Designing a Minibinder Against a Pseudoclavibacter Cation Transporter

A lone arginine stands out on the helical side of the binding site in this target, a cation transporter from an unclassified Pseudoclavibacter. The starting design, a minibinder of 92 residues, laid its first helix against the target helix bearing that arginine and its second along a neighboring strand. Binding was never measured, and every structure and outcome described here is a computed prediction.

Target sequence: MPMTSANTAPSRLRLILHVPDGLPEAAEVQRLRSAVDSLPGVSAAQVRTGHMQLDGTPVVTVDYSSVGPATPVDSLTGILAAIRSILDDRVESISVDQDPAK

Starting binder sequence: SEEEAVDRLLAEILALAIELRASLPDEEARRYTHYFTKHFERIARRGGRRALEEIEEVLREELSAEEKLRRIARILDRGMREVEREEREERR

Structure prediction before any mutation:
Amino acid sequence: MPMTSANTAPSRLRLILHVPDGLPEAAEVQRLRSAVDSLPGVSAAQVRTGHMQLDGTPVVTVDYSSVGPATPVDSLTGILAAIRSILDDRVESISVDQDPAK
Amino acid sequence: SEEEAVDRLLAEILALAIELRASLPDEEARRYTHYFTKHFERIARRGGRRALEEIEEVLREELSAEEKLRRIARILDRGMREVEREEREERR
Repeated sequence: MPMTSANTAPSRLRLILHVPDGLPEAAEVQRLRSAVDSLPGVSAAQVRTGHMQLDGTPVVTVDYSSVGPATPVDSLTGILAAIRSILDDRVESISVDQDPAK
Repeated sequence: SEEEAVDRLLAEILALAIELRASLPDEEARRYTHYFTKHFERIARRGGRRALEEIEEVLREELSAEEKLRRIARILDRGMREVEREEREERR
């Protein structure tokens, strides 16, 4: 049994999208946020641009809460489809991170 | 579609990484959090159906998340070597 039965409760996840060819436009960022926030099993989506601290690589971060009965795989599949639709092949790699500070 | 299947497979791999990250101390968890979407895209575009089928088989097995990720990494490395070989042959 999991140490906390709330392992299936909402958790805050962060995907870090590496976009070495440059940051997307503000309109693309807003479209990605809206698409992700509308997915079943996703709430409170935030999308930001930035650079990795260590090497300066341009990144897009997608933060979201996992909610409801949708499985994590279903939510992630929807998020990846949104990324493909809006950023196409500009994403070189994706990292998952620990829950960010609120 | 092929894109949907590729997205689903990558989603399954990322979900394993999230699961493994939750079970490890923070320092160790960082080692398992980085995955390359372009490697999947290149394999899928080059007709690397065998590599994708092998990944599907690993995902169905009753193995730990860590063992699944290790096996998947080997499959992807093999698939990437095959893609690179095919690209060299096209340039000849």

Each mutant was made from the baseline, the best design so far, and compared with it. All substitutions were in the binder, and they were carried forward only where stated.

1. The Tyr35Asn/Lys38Arg mutant and the baseline were predicted to bind about the same. In the second helix, Asn35 lost a backbone hydrogen bond to target Ile94. Arg38 traded lysine's packing and hydrogen bonds at target Asp89, Val91 and Glu92 for a salt bridge with Glu92, which may have offset the losses.

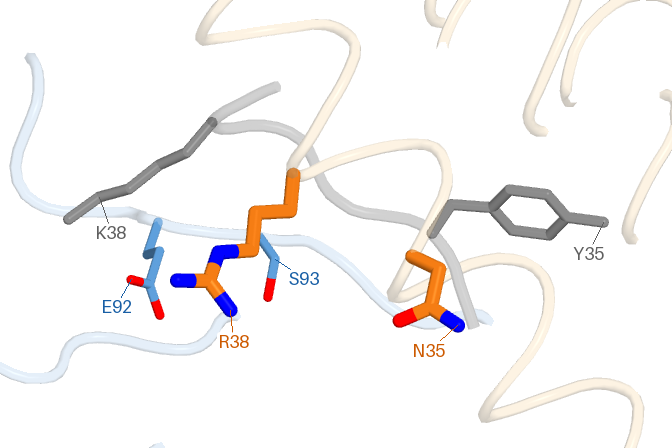
Lys38Arg and Tyr35Asn near target Glu92 and Ser93 (blue), with old side chains gray, new ones orange and the old binder laid onto the new pose. Only one of the repeated predictions is pictured each time, with dashes for its possible hydrogen bonds; the text follows the consensus of the predictions, so the two can differ.

2. With Ala11Arg and Ala15Ile, the binder was predicted to hold the target far more loosely. Ala11, in the first helix, had nestled against target Leu76 and Thr77. Arginine kept both contacts and hydrogen-bonded to Thr77, while Ile15 reached target Val73, but binder Asp7, Arg8 and Glu12 each lost an interaction. The added bulk probably disturbed the fit between the helices.

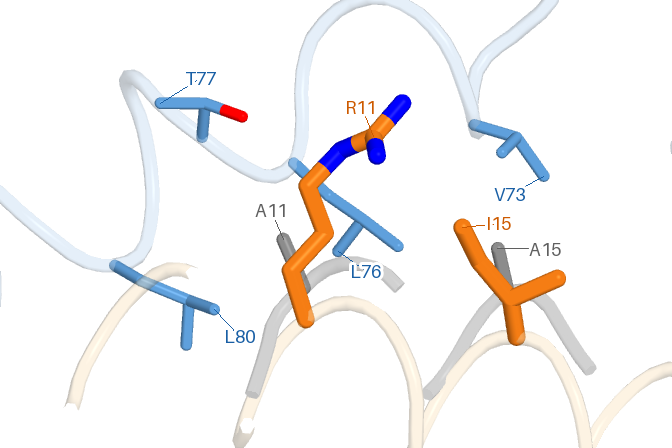
Ala11Arg and Ala15Ile beside target Val73, Leu76, Thr77 and Leu80.

3. Val6Ile and Asp7Leu left predicted affinity about where it was. Ile6 made no lasting contact. Leu7 lay against target Leu80 and Ala81 but could not keep aspartate's salt bridge to Arg84, the site's arginine. Binder Glu3 took over that pairing, perhaps compensating.

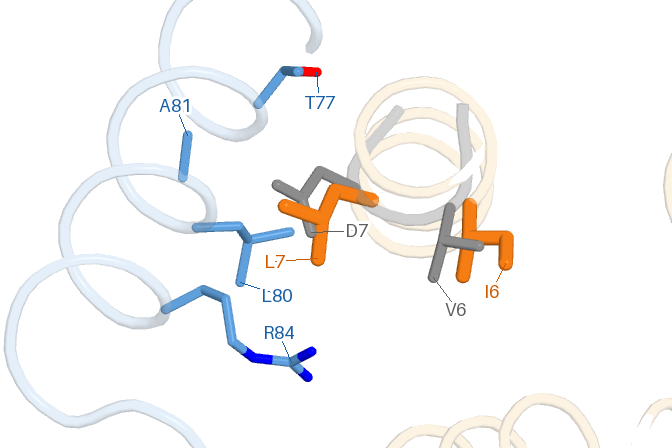
Asp7Leu and Val6Ile with target Thr77, Leu80, Ala81 and Arg84.

4. Set against the baseline, the Ile18Leu/Lys38His mutant bound about equally in the prediction. Leu18 preserved the hydrophobic contacts with target Leu13 and Val96 and added Asp97. His38 kept only packing against target Glu92, suggesting that lysine's hydrogen bonds contributed little.

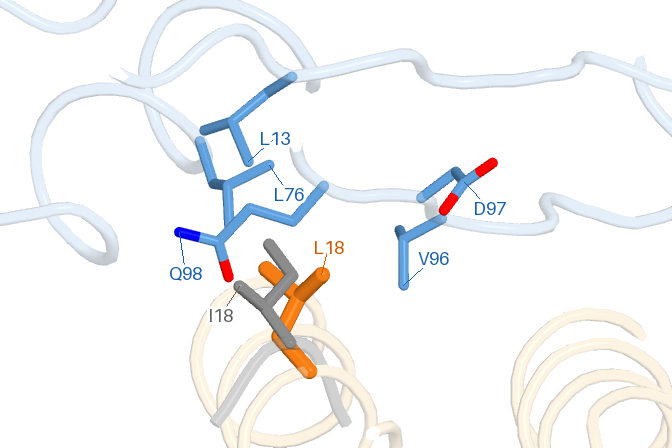
Ile18Leu among target Leu13, Leu76, Val96, Asp97 and Gln98.

5. As for Glu3Gly with Lys38Arg, the binder was expected to hold the target much as the baseline did. Glycine, having no side chain, all but lost touch with target Arg84, and Arg38 retained only its contacts with target Glu92. Neither original side chain appeared essential.

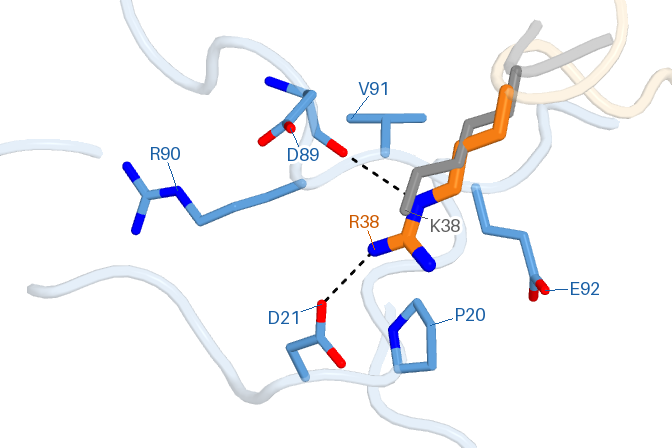
Lys38Arg near target Asp89, Arg90, Val91 and Glu92.

6. His34Tyr made predicted binding neither appreciably stronger nor weaker. The new ring rested on target His18 and Ser93 as histidine had, but without the hydrogen bonds to Ser93 and Ser95. Ring packing may have sufficed, or a new salt bridge from binder Arg30 to target Asp97 may have made up the difference.

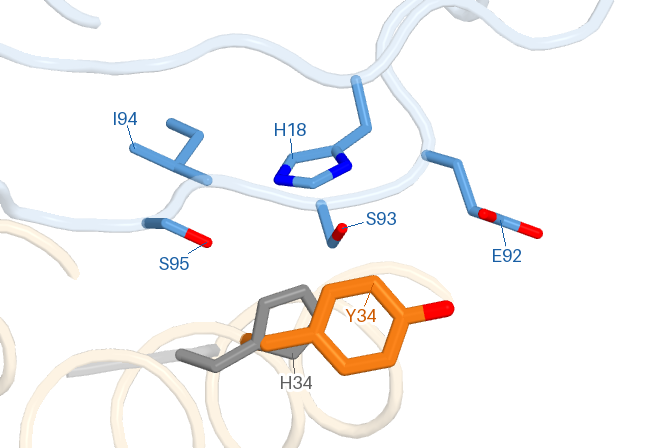
His34Tyr beside target His18, Ser93 and Ser95.

7. The Thr33Trp mutant was predicted to bind more weakly than the baseline. Threonine had touched target Val96 and shared a backbone hydrogen bond with it. Tryptophan spread across target Ile94, Ser95 and Val96 and bonded to the Ile94 backbone instead, while binder His34, Tyr35 and Phe36 each lost a strand contact. The large ring may have unsettled its neighbors.

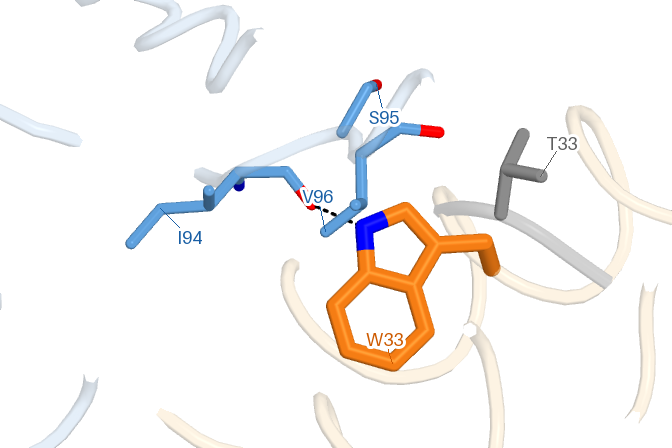
Thr33Trp against target Ile94, Ser95 and Val96.

8. With Asp7Lys and Glu12Asn, modelled binding was far looser. Asn12 still touched target Val73, but Lys7 forfeited the salt bridge to target Arg84, and binder Glu3 also lost contact with that arginine. Since leucine had been tolerated at position 7, the likely trouble was a positive charge near an arginine left without an acidic partner, although Asn12 may have contributed.

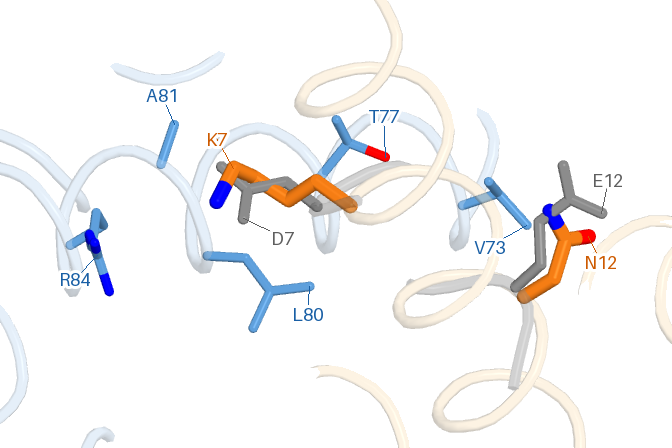
Asp7Lys and Glu12Asn with target Val73, Leu80, Ala81 and Arg84.

9. Glu3Asp and Lys38Glu left computed affinity essentially unchanged. Asp3 formed a salt bridge with target Arg84, whereas Glu38 brought a negative charge close to target Glu92. The attraction and repulsion may have cancelled, or both may have been minor.

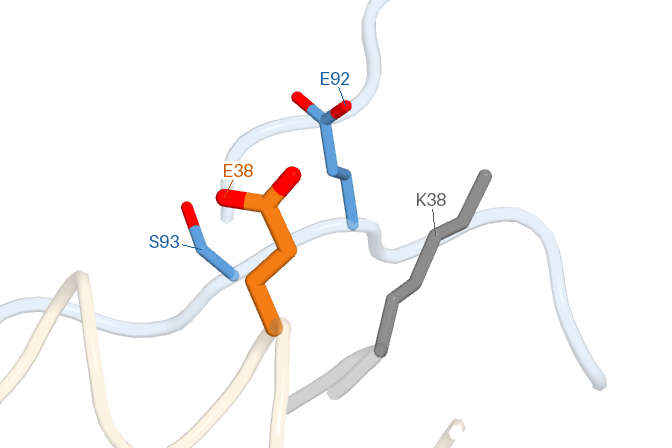
Lys38Glu near target Glu92 and Ser93, with the old binder laid onto the new pose.

10. The Thr37Ser mutant was predicted to bind more tightly than the baseline. Threonine had hydrogen-bonded to the backbone of target Val91 and Glu92. Serine sat further along the strand, against Ser93 and Ile94, and bonded to the Ile94 backbone. Binder Arg30 and Lys38 also gained salt bridges to target Asp97 and Glu92, respectively. Each of these bonds had appeared earlier without benefit, so removing a methyl group may have helped by letting the whole helix settle. This mutant became the baseline.

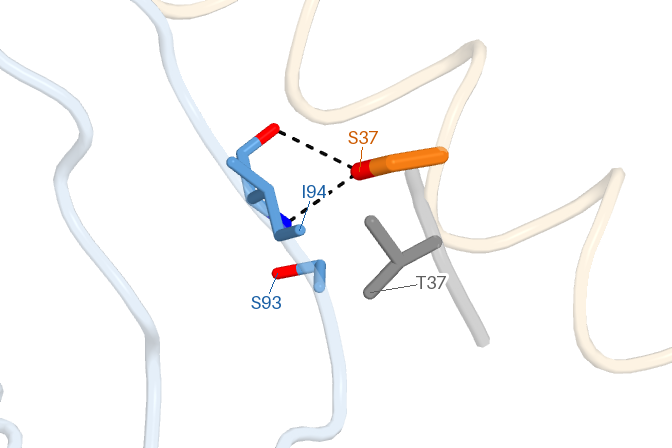
Thr37Ser beside target Ser93 and Ile94, with the old binder laid onto the new pose.

11. Carrying Leu14Ile and Arg30Leu, the binder was expected to hold the target more loosely. Position 14 switched its contact from target Val96 to Leu76. Leu30 still touched target Asp97 but lacked arginine's salt bridge to it and its contacts with Ser95. Losing these polar interactions was a plausible cause, though neither substitution was tested alone.

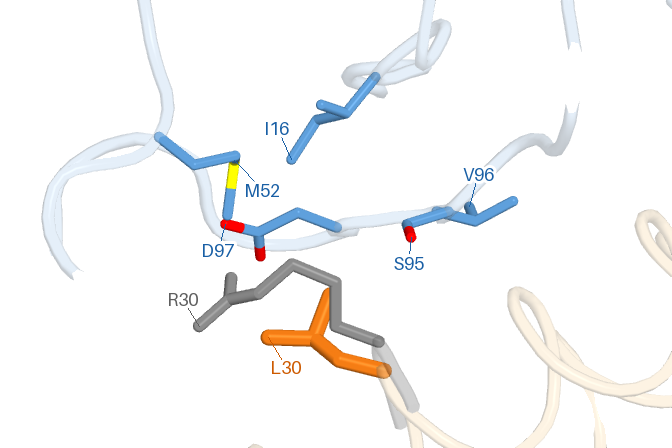
Arg30Leu with target Ile16, Ser95, Val96 and Asp97.

12. Glu3Lys and Asp26Arg lowered predicted affinity. Lys3 remained against target Arg84, now pairing like charges, while Arg26 only grazed target Asp97, Gln98 and Asp99. Elsewhere, binder Lys38 lost its salt bridge to target Glu92. Repulsion at Arg84 would agree with mutant 8, but the two charge reversals could not be separated.

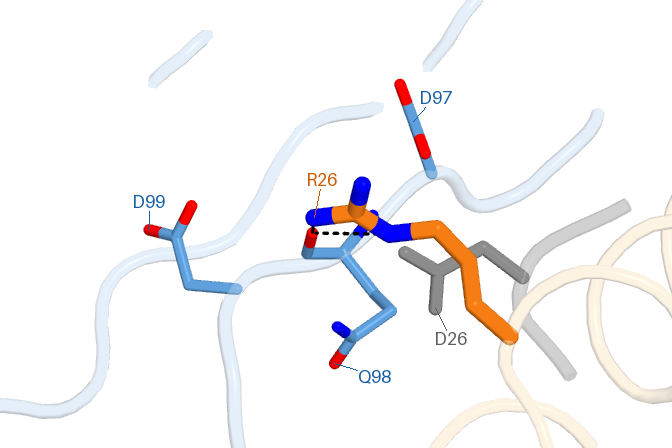
Asp26Arg near target Asp97, Gln98 and Asp99.

13. Compared with the baseline, the Glu3Ala/Ala29Leu mutant bound more tightly in the prediction. Ala29, in the second helix, had scarcely reached target Val96, whereas leucine packed against both Val96 and Gln98. Ala3 kept only a glancing contact with target Arg84. The added hydrophobic packing seemed the likelier source of the gain, since a mutant with glycine at position 3 had been neutral. Both substitutions were carried forward.

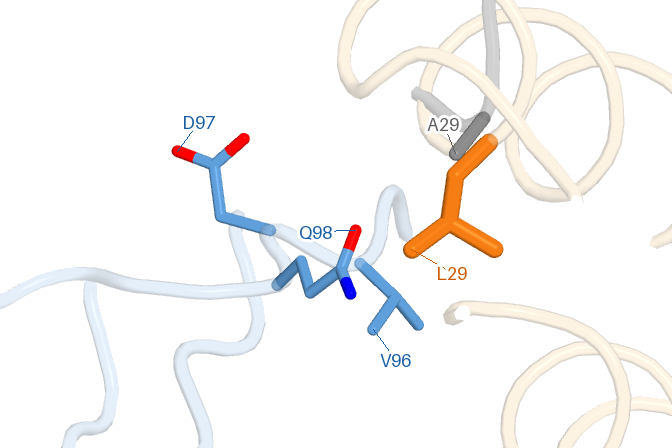
Ala29Leu beside target Val96, Asp97 and Gln98.

14. With Ala11Met and Asp26Gln, the predicted hold on the target was far looser. Gln26 gained hydrogen bonds to target Asp97 and Gln98. Met11, however, left target Thr77 for Leu80, with which binder Asp7 and Leu10 lost contact, and binder Glu12 parted from target Val73. As in mutant 2, a long side chain at position 11 seemed to crowd the helices, this time without any charge.

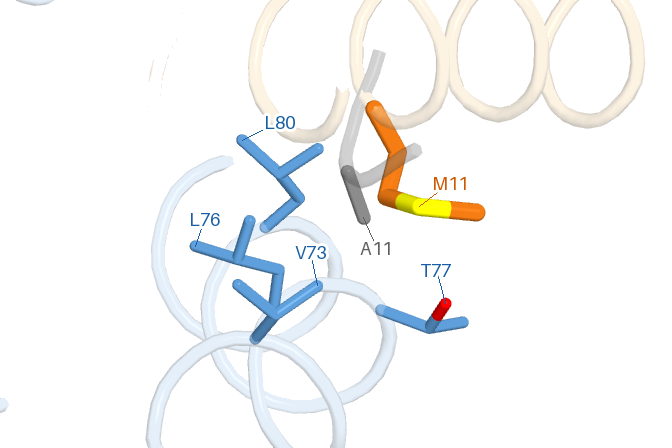
Ala11Met among target Val73, Leu76, Thr77 and Leu80.

15. Arg30Lys and Arg45His made little difference to computed affinity. Lys30 lay against target Ser95 and Asp97 without the former salt bridge, and His45 lost what had been only faint contacts with target Asp89 and Val91. Read alongside mutant 11, this suggested that a positive charge near Asp97 might be enough.

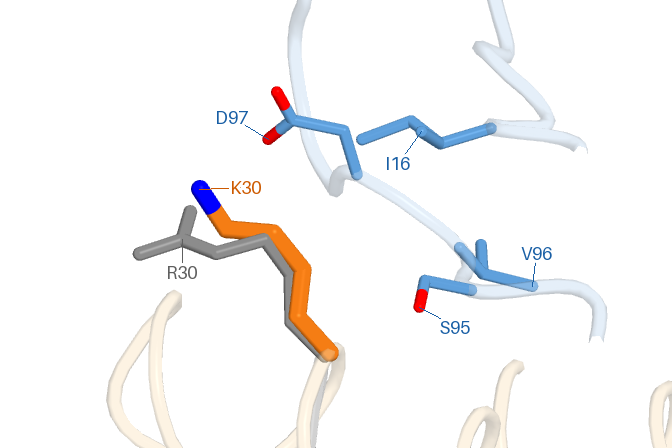
Arg30Lys with target Ile16, Ser95, Val96 and Asp97.

16. The Phe36Leu/Glu41Leu mutant was predicted to bind more tightly than the baseline. Direct contacts did not explain this: position 36 had no lasting contact before or after, and position 41 merely went from brushing target Arg84 to brushing Val91, Glu92 and Ser93. The second helix may have seated better, since binder Arg30 and His34 gained packing against target Ile16 and His18, respectively, and binder Arg45 hydrogen-bonded to the backbone of target Val91. Both substitutions were kept.

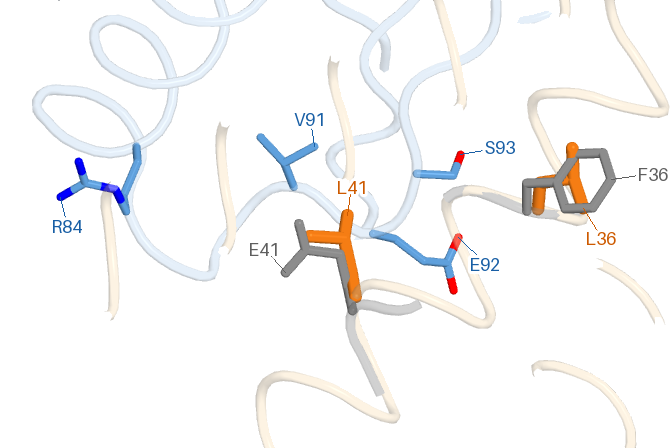
Glu41Leu and Phe36Leu with target Arg84, Val91, Glu92 and Ser93.

17. As for Asp7Tyr with Thr33Asp, modelled binding was far looser. Tyr7 still lay against target Leu80 and Arg84 but formed no salt bridge, and position 3, now alanine, could not stand in. Asp33 kept a hydrogen bond to the backbone of target Val96, but both it and binder Leu29 stopped packing against that residue. The unpaired arginine, the new charge beside a hydrophobic patch, or both could have been responsible.

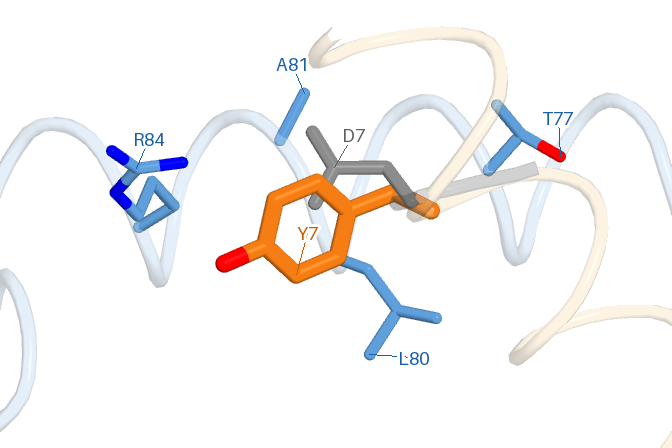
Asp7Tyr beside target Thr77, Leu80, Ala81 and Arg84.

The best design overall was mutant 16, which carried Glu3Ala, Ala29Leu, Phe36Leu, Thr37Ser and Glu41Leu. It was predicted to bind far better than the starting design, and its interface was modelled with confidence.

Final binder sequence: SEAEAVDRLLAEILALAIELRASLPDEELRRYTHYLSKHFLRIARRGGRRALEEIEEVLREELSAEEKLRRIARILDRGMREVEREEREERR

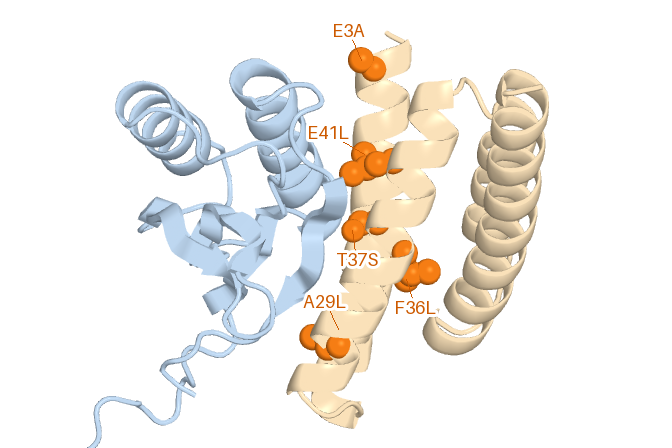
The final complex, with the target pale blue, the binder pale orange and the side chains that differ from the start as orange spheres.

Along the target helix, the predictions favored a close fit and complementary charge: a small alanine at binder position 11 against target Leu76 and Thr77, and an acidic partner for target Arg84, supplied by binder Asp7. Binder Arg8 paired with target Asp74, and binder Leu10 covered target Leu80, though neither was varied. At position 18, either isoleucine or leucine suited target Leu13 and Val96.

Along the strand, the predictions favored serine at binder position 37, the only gain traced to a single substitution. They also appeared to favor leucine at 29 and threonine at 33 over target Val96, a positive side chain at 30 near target Asp97, and the pair of leucines at 36 and 41. Position 34 accepted histidine or tyrosine, and position 38 tolerated either charge. The features to avoid, inferred mostly from paired substitutions, were bulk at position 11, a large or acidic side chain at 33, and positive charge facing target Arg84 or the loss of its last acidic partner.